Client: The target is an RNA-binding protein from Nitrososphaerota, possibly just one domain of it: MKNAGSIMHIAGSGRAIIRLKAALPEGQVLYDSKGTKVARVMELIGPVSGPMASAALLTNNTKKSAGSDVFTKDGPAGGRR

My starting nanobody, numbered sequentially rather than by an antibody scheme, is: QVQLQESGGGLVQAGGSLRLSCAASGTIYGIFEMGWYRQAPGKEREFVAAISWGGSTGYADSVKGRFTISRDNAKNTVYLQMNSLKPEDTAVYYCAVESFGRDYDTINTYWGQGTQVTVSS

Structure prediction before any mutation:
Amino acid sequence: MKNAGSIMHIAGSGRAIIRLKAALPEGQVLYDSKGTKVARVMELIGPVSGPMASAALLTNNTKKSAGSDVFTKDGPAGGRR
Amino acid sequence: QVQLQESGGGLVQAGGSLRLSCAASGTIYGIFEMGWYRQAPGKEREFVAAISWGGSTGYADSVKGRFTISRDNAKNTVYLQMNSLKPEDTAVYYCAVESFGRDYDTINTYWGQGTQVTVSS
């Protein structure tokens, strides 16, 4: 898994506001460090030089707070060959 | 220096409608969410509705299907259309704006002063 960024804030609506290391497409699923799905990118926000996401939370069993890292999975074989 | 002002509250009979507006004085950069919250006497403030920067909306279950949030990005104004009002909707309604700080390292939340909505049976 590749670190994609971190959660900065949980908005009043329940959306996770995520600082990204690089822009991600809408619909991108994000995982915690254990490989559990935690969020799905709904829209990109923020400046071009510092992309961020508004993401829907996907799991009830994650107690995510500001500062938590999020990850993308590598390609189908778990990485580039 | 930035202030939010709600308007459009009042007294209405059950089954009626009201439209709330929230306008900002001053410029808020980096807005990612605008929303409405309400607080009835003796209760904690609760989420009502929000609209994201991209226009995606969310609602509390208790208002879904009856309330509609919208915004005018050019005016930095958010609206709440409230239909089929019930006595349990009686509360002070607050608008809120969440934005990034100038450095995008912080989150700012701006609150309005509130507008009273009273729904009589």

Where does it sit?

Consultant: On target strands carrying M8, H9, A11, R15, I17, R19, E43, I45 and M52, and on loops at G12, S13, G46 and P47. The binder's CDR1 and framework meet the G12 loop, CDR2 reaches R15 and E43, and CDR3 covers much of the rest. All structures and binding effects here are computed predictions, not laboratory measurements.

Client: What does W53R/G54L/G58E/Y104W do in the opening round?

Consultant: It is predicted to bind more tightly and becomes the incumbent. In CDR2, E58 adds a salt bridge to target R15, L54 trades glycine's backbone hydrogen bond for packing against target E43, and R53 only grazes E43, as tryptophan does. In CDR3, W104 keeps tyrosine's contacts with target R19, G46, P47 and M52. The new charge pair plausibly helps, but no swap is isolated.

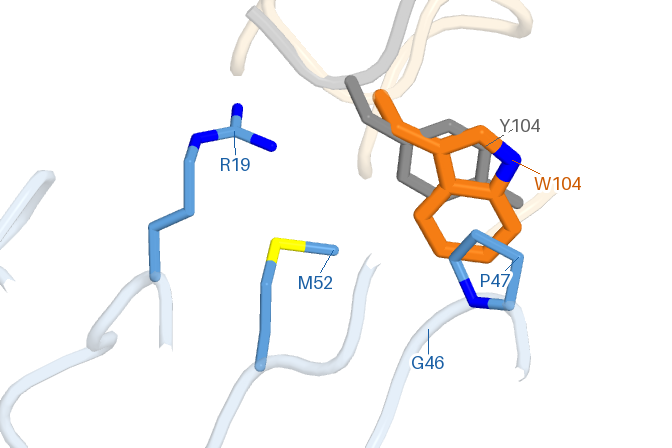
Y104W beside target R19, G46, P47 and M52, with the old side chain gray, the new one orange and target residues blue. Each close-up shows one of several predicted models, with close polar atoms joined by dashes; the text counts only contacts that most of the models share.

Client: What about adding S52F?

Consultant: That is expected to enhance affinity, so it carries forward. Serine's hydrogen bond to target E43 gives way to a ring lying against target R15, and aromatic faces pair well with arginine. Framework Y37 gains hydrogen bonds to the target's G12 and S13 backbone as binder E33 loses them, and binder R53 gains a backbone bond to E43. The benefit may include this resettling.

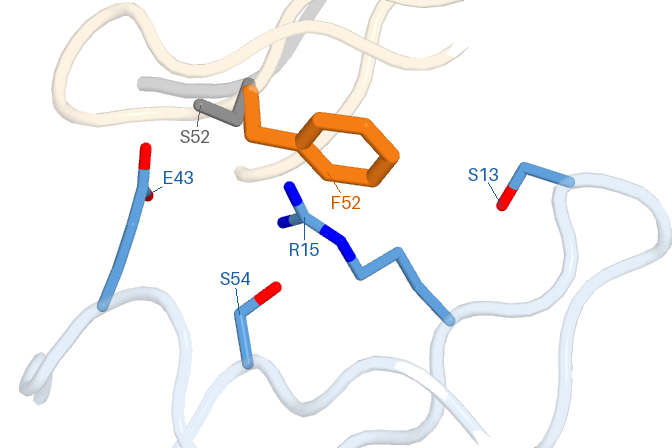
S52F with target S13, R15, E43 and S54.

Client: And A50L/F52I/G55E/S56F?

Consultant: It is expected to be a far weaker binder. No reliable pose emerges, so the new contacts are unknown. These CDR2 swaps remove the ring against target R15 and the S56 hydroxyl that bonds to target R15 and E43, while enlarging positions 50 and 55. Lost contacts or crowding could be responsible.

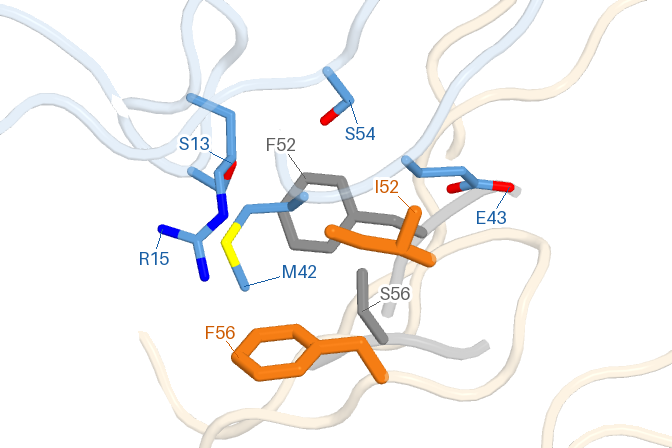
S56F and F52I with target S13, R15, M42, E43 and S54.

Client: How does F32I/R53I/L54I/D105V fare?

Consultant: It is predicted to bind much more weakly. In CDR1, I32 still reaches target I17 but misses H9. Both CDR2 isoleucines lose the packing on target I45, and V105 cannot replace aspartate's salt bridge to target R19. With losses so scattered, I cannot blame one swap.

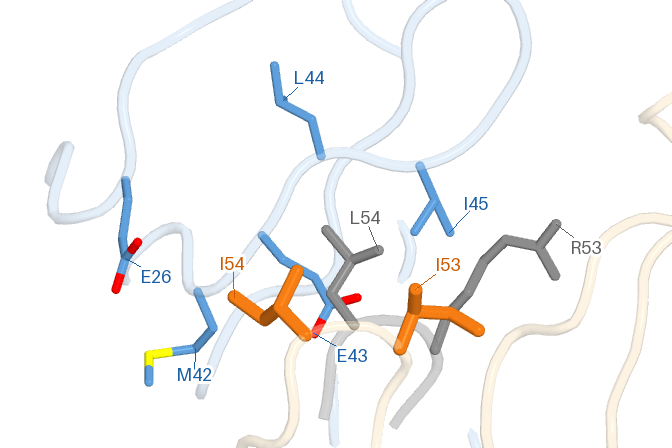
L54I and R53I with target E26, M42, E43, L44 and I45.

Client: What happens with F52S/E58N/W104Y/D105T?

Consultant: These swaps are expected to reduce affinity sharply. S52 returns to target E43, and N58 touches target S13, leaving R15 without its ring or salt bridge. T105 gives up the bridge to target R19, while Y104 covers the same patch as tryptophan. Binder E33 also takes the loop backbone back from Y37. Neglecting both target arginines is a likely cost.

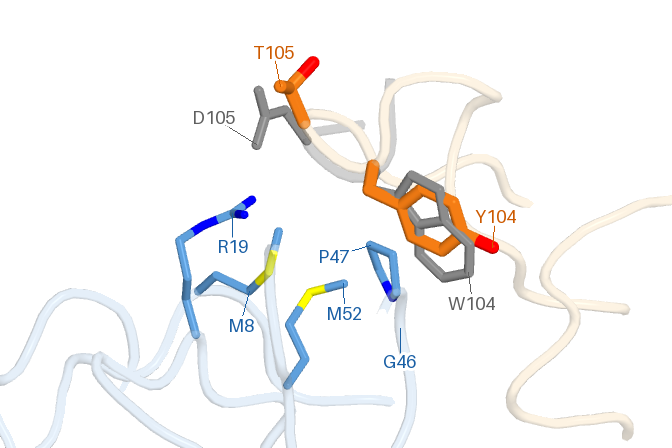
W104Y and D105T with target M8, R19, G46, P47 and M52.

Client: What about I107D alone?

Consultant: The variant is expected to be a much weaker binder, and it has no dependable pose. In the incumbent, this CDR3 isoleucine rests against target M8 and H9. Aspartate is shorter and costly to strip of water, so I infer that this spot favors nonpolar packing.

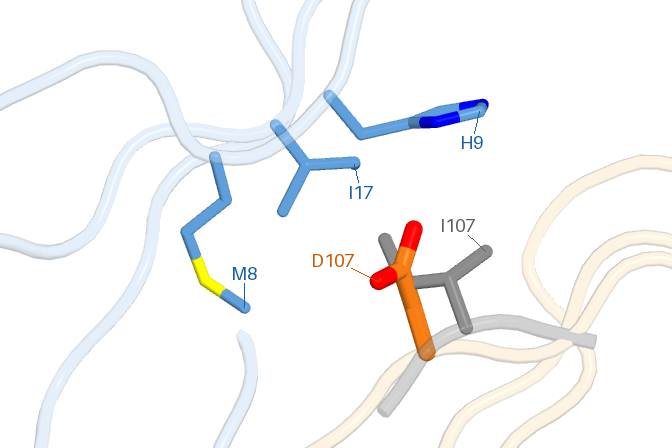
I107D with target M8, H9 and I17.

Client: Suppose the next round is E33R/F52R.

Consultant: That pair is predicted to bind far more weakly. The nanobody adopts a different pose, where R52 forms a salt bridge with target E26 and R33 has no lasting partner. The hydrogen bond to target S13 and the ring on R15 are gone. Positive charge near R15 may disfavor the original placement.

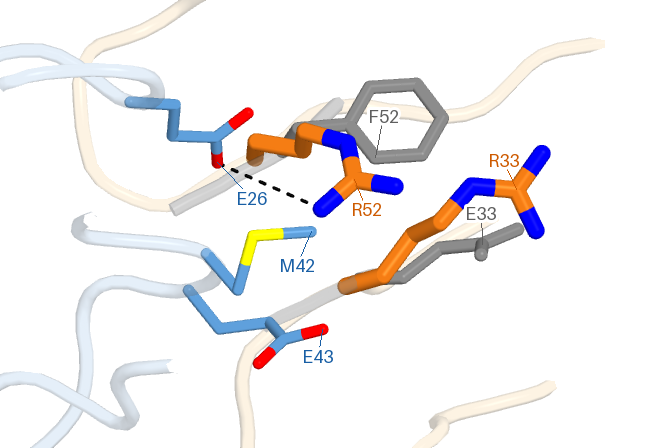
F52R and E33R with target E26, M42 and E43, the incumbent overlaid on the new pose.

Client: And A50V/R53T/L54I/G55E?

Consultant: Affinity is expected to stay about the same, so the incumbent remains. V50 sits more snugly on target S13, and T53 and I54 both bond to target E43, though neither packs on I45. E55 loses glycine's backbone bond to E43, while binder F32 moves from target H9 to I45. Gains and losses may cancel, and G55E is evidently tolerable in this company.

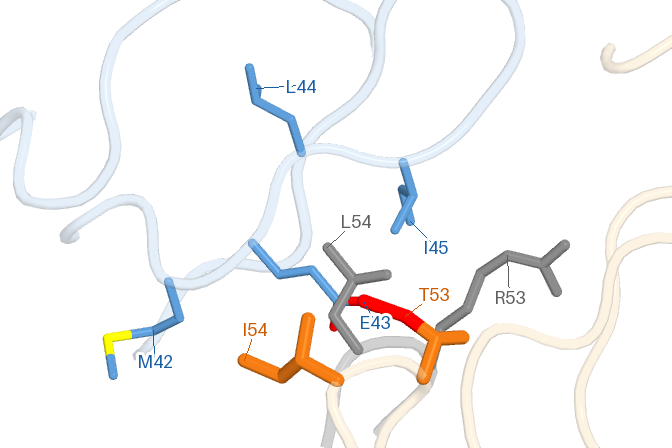
L54I and R53T with target M42, E43, L44 and I45.

Client: What does R53Y do by itself?

Consultant: It is expected to reduce affinity. Tyrosine keeps arginine's backbone bond to target E43 and its packing on I45, but the neighbors suffer. Binder L54 leaves I45, and binder G55 and S56 lose their backbone bonds to E43. The rigid ring may disturb the shape of CDR2.

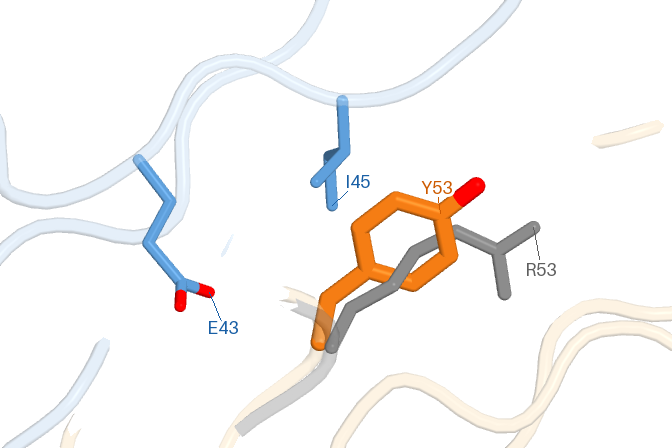
R53Y with target E43 and I45.

Client: How about R53K/G55D/F100V/I107E?

Consultant: This one is predicted to bind much more weakly. In CDR3, V100 touches only target M52, where phenylalanine spans M8, I17, I45 and M52. E107 keeps target H9 but loses M8. In CDR2, K53 loses target I45 and D55 has no stable contact. Reduced hydrophobic coverage is a plausible cause, although the swaps cannot be separated.

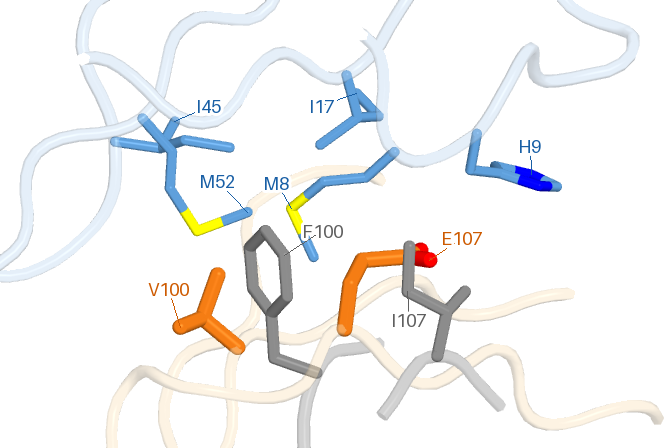
F100V and I107E with target M8, H9, I17, I45 and M52.

Client: What about E98Y?

Consultant: It is predicted to bind about as tightly, and the incumbent stays. This CDR3 glutamate hydrogen-bonds to target H9 and packs against it, whereas tyrosine packs on H9 and A11. The added surface may offset the missing bond.

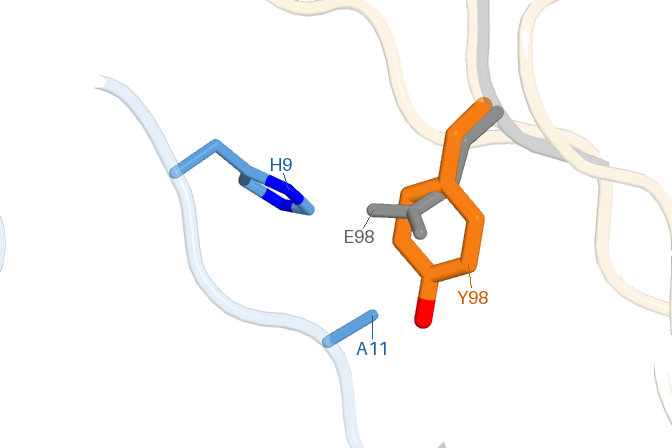
E98Y with target H9 and A11.

Client: And E58D?

Consultant: That is expected to be a weaker binder. Aspartate keeps the salt bridge to target R15 but loses glutamate's packing against it, and framework F47 loses touch with target G12. Since the charge is unchanged, side-chain length seems to matter here.

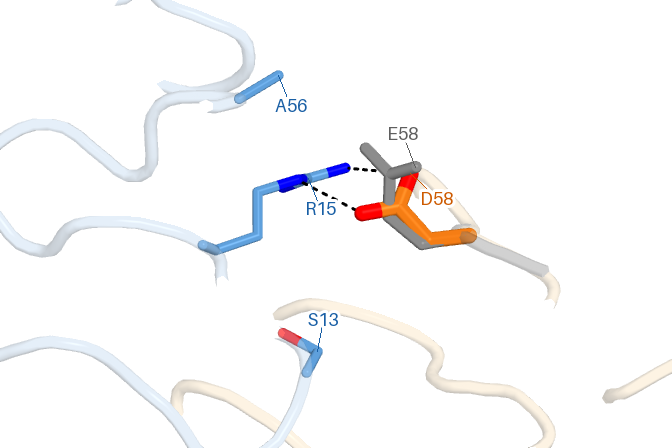
E58D with target S13, R15 and A56.

Client: What comes of G30I/E33S?

Consultant: The pair is expected to enhance affinity and gives a new incumbent. Neither CDR1 replacement holds a steady target contact, and glutamate's hydrogen bond to target S13 disappears. Elsewhere, binder I107 gains target I17, and binder E98 stops packing on H9. The contacts don't readily explain the gain or show which swap supplies it.

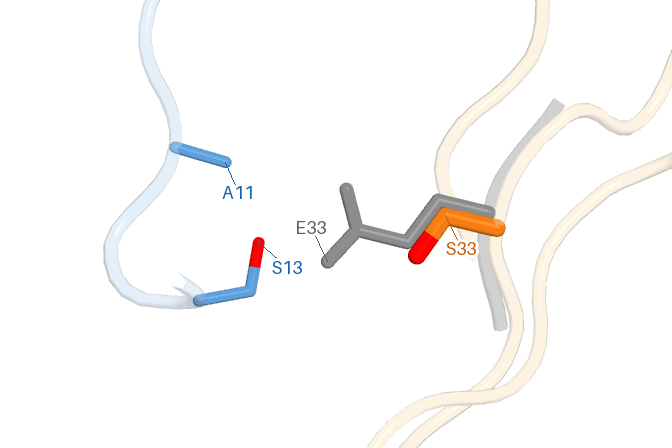
E33S with target A11 and S13.

Client: What about L54I/F100P on that incumbent?

Consultant: It is predicted to bind far more weakly. P100 abandons target I17, I45 and M52, while I54 loses I45 and its backbone bond to target E43. Binder F32 shifts toward the vacated patch. Because L54I also appears in the neutral round, I suspect proline, which removes the aromatic ring and constrains CDR3, but it is not isolated.

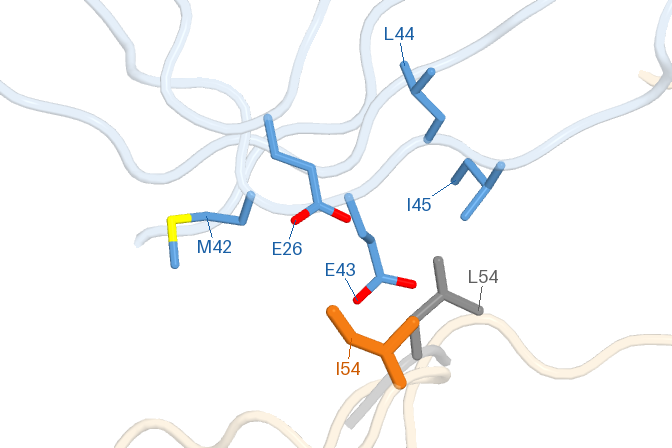
L54I with target E26, M42, E43, L44 and I45.

Client: And F52S/L54G/E58A/W104Y?

Consultant: Those swaps are expected to reduce affinity greatly, and no trustworthy pose is found. They remove the ring and acid facing target R15, take away the leucine on target E43 and I45, and shrink the ring over target G46, P47 and M52. The losses probably add up.

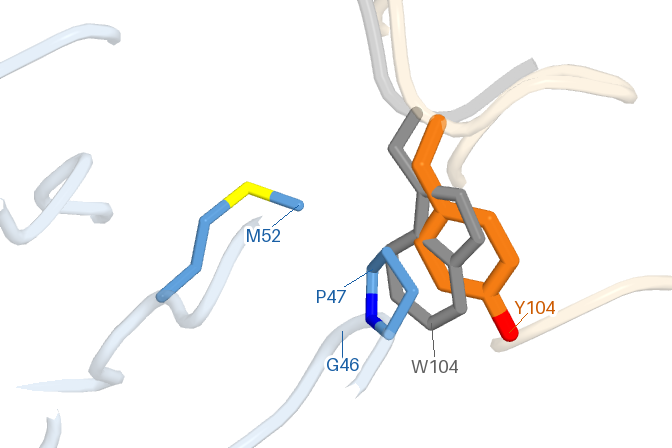
W104Y with target G46, P47 and M52.

Client: What does F52D do?

Consultant: It is expected to be a far weaker binder. Aspartate packs on target R15 and even forms a salt bridge, but the pose shifts and binder Y37 loses its hold on target G12 and S13. New contacts from binder F32, S33 and A50 apparently do not compensate. Phenylalanine may help seat the whole interface in a way that a charge pair does not.

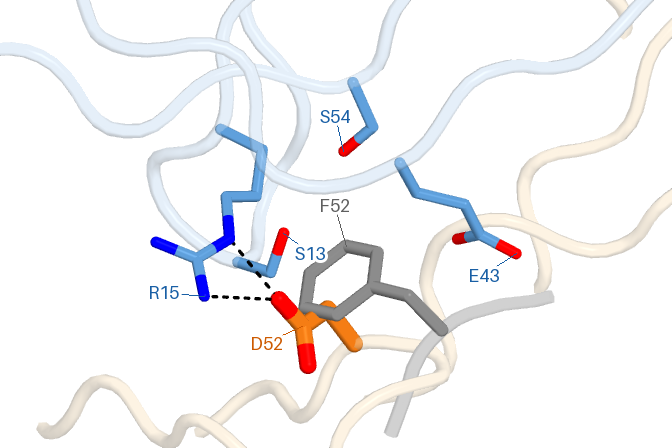
F52D with target S13, R15, E43 and S54.

Client: Which design comes out best overall?

Consultant: The incumbent carrying G30I/E33S/S52F/W53R/G54L/G58E/Y104W. It is predicted to bind much more tightly than the start, with a confidently modelled interface.

Its sequence is: QVQLQESGGGLVQAGGSLRLSCAASGTIYIIFSMGWYRQAPGKEREFVAAIFRLGSTEYADSVKGRFTISRDNAKNTVYLQMNSLKPEDTAVYYCAVESFGRDWDTINTYWGQGTQVTVSS

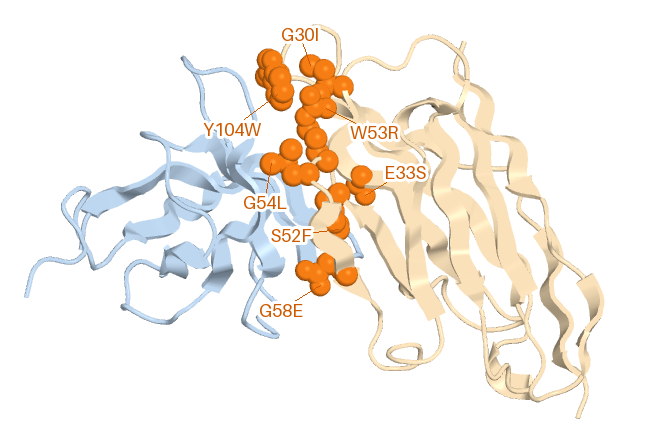
The whole final complex, with the target pale blue, the binder pale orange and side chains that differ from the start as orange spheres.

Client: So what does this target want from a binder?

Consultant: The predictions favor meeting target R15 with an aromatic ring at binder 52 and a glutamate at 58. They favor a CDR2 whose backbone and S56 hydrogen-bond to target E43, with R53 and L54 against I45, and framework Y37 and F47 holding the target's G12 and S13 loop.

In CDR3, they favor hydrophobic coverage: F100 over target I17, I45 and M52, I107 over M8, H9 and I17, and a large ring at 104 over G46 and P47. Binder D105 pairs with target R19, and F32 covers H9 and I17. Evidence for 32, 100, 104 and 105 comes only from combined swaps. Position 98 accepts glutamate or tyrosine, and 33 need not contact the target.

The predictions disfavor an acid at 107, charge at 52, tyrosine at 53, a shorter acid at 58 and, less certainly, a small residue at 100. A new salt bridge is a poor trade when the surrounding packing and backbone bonds give way.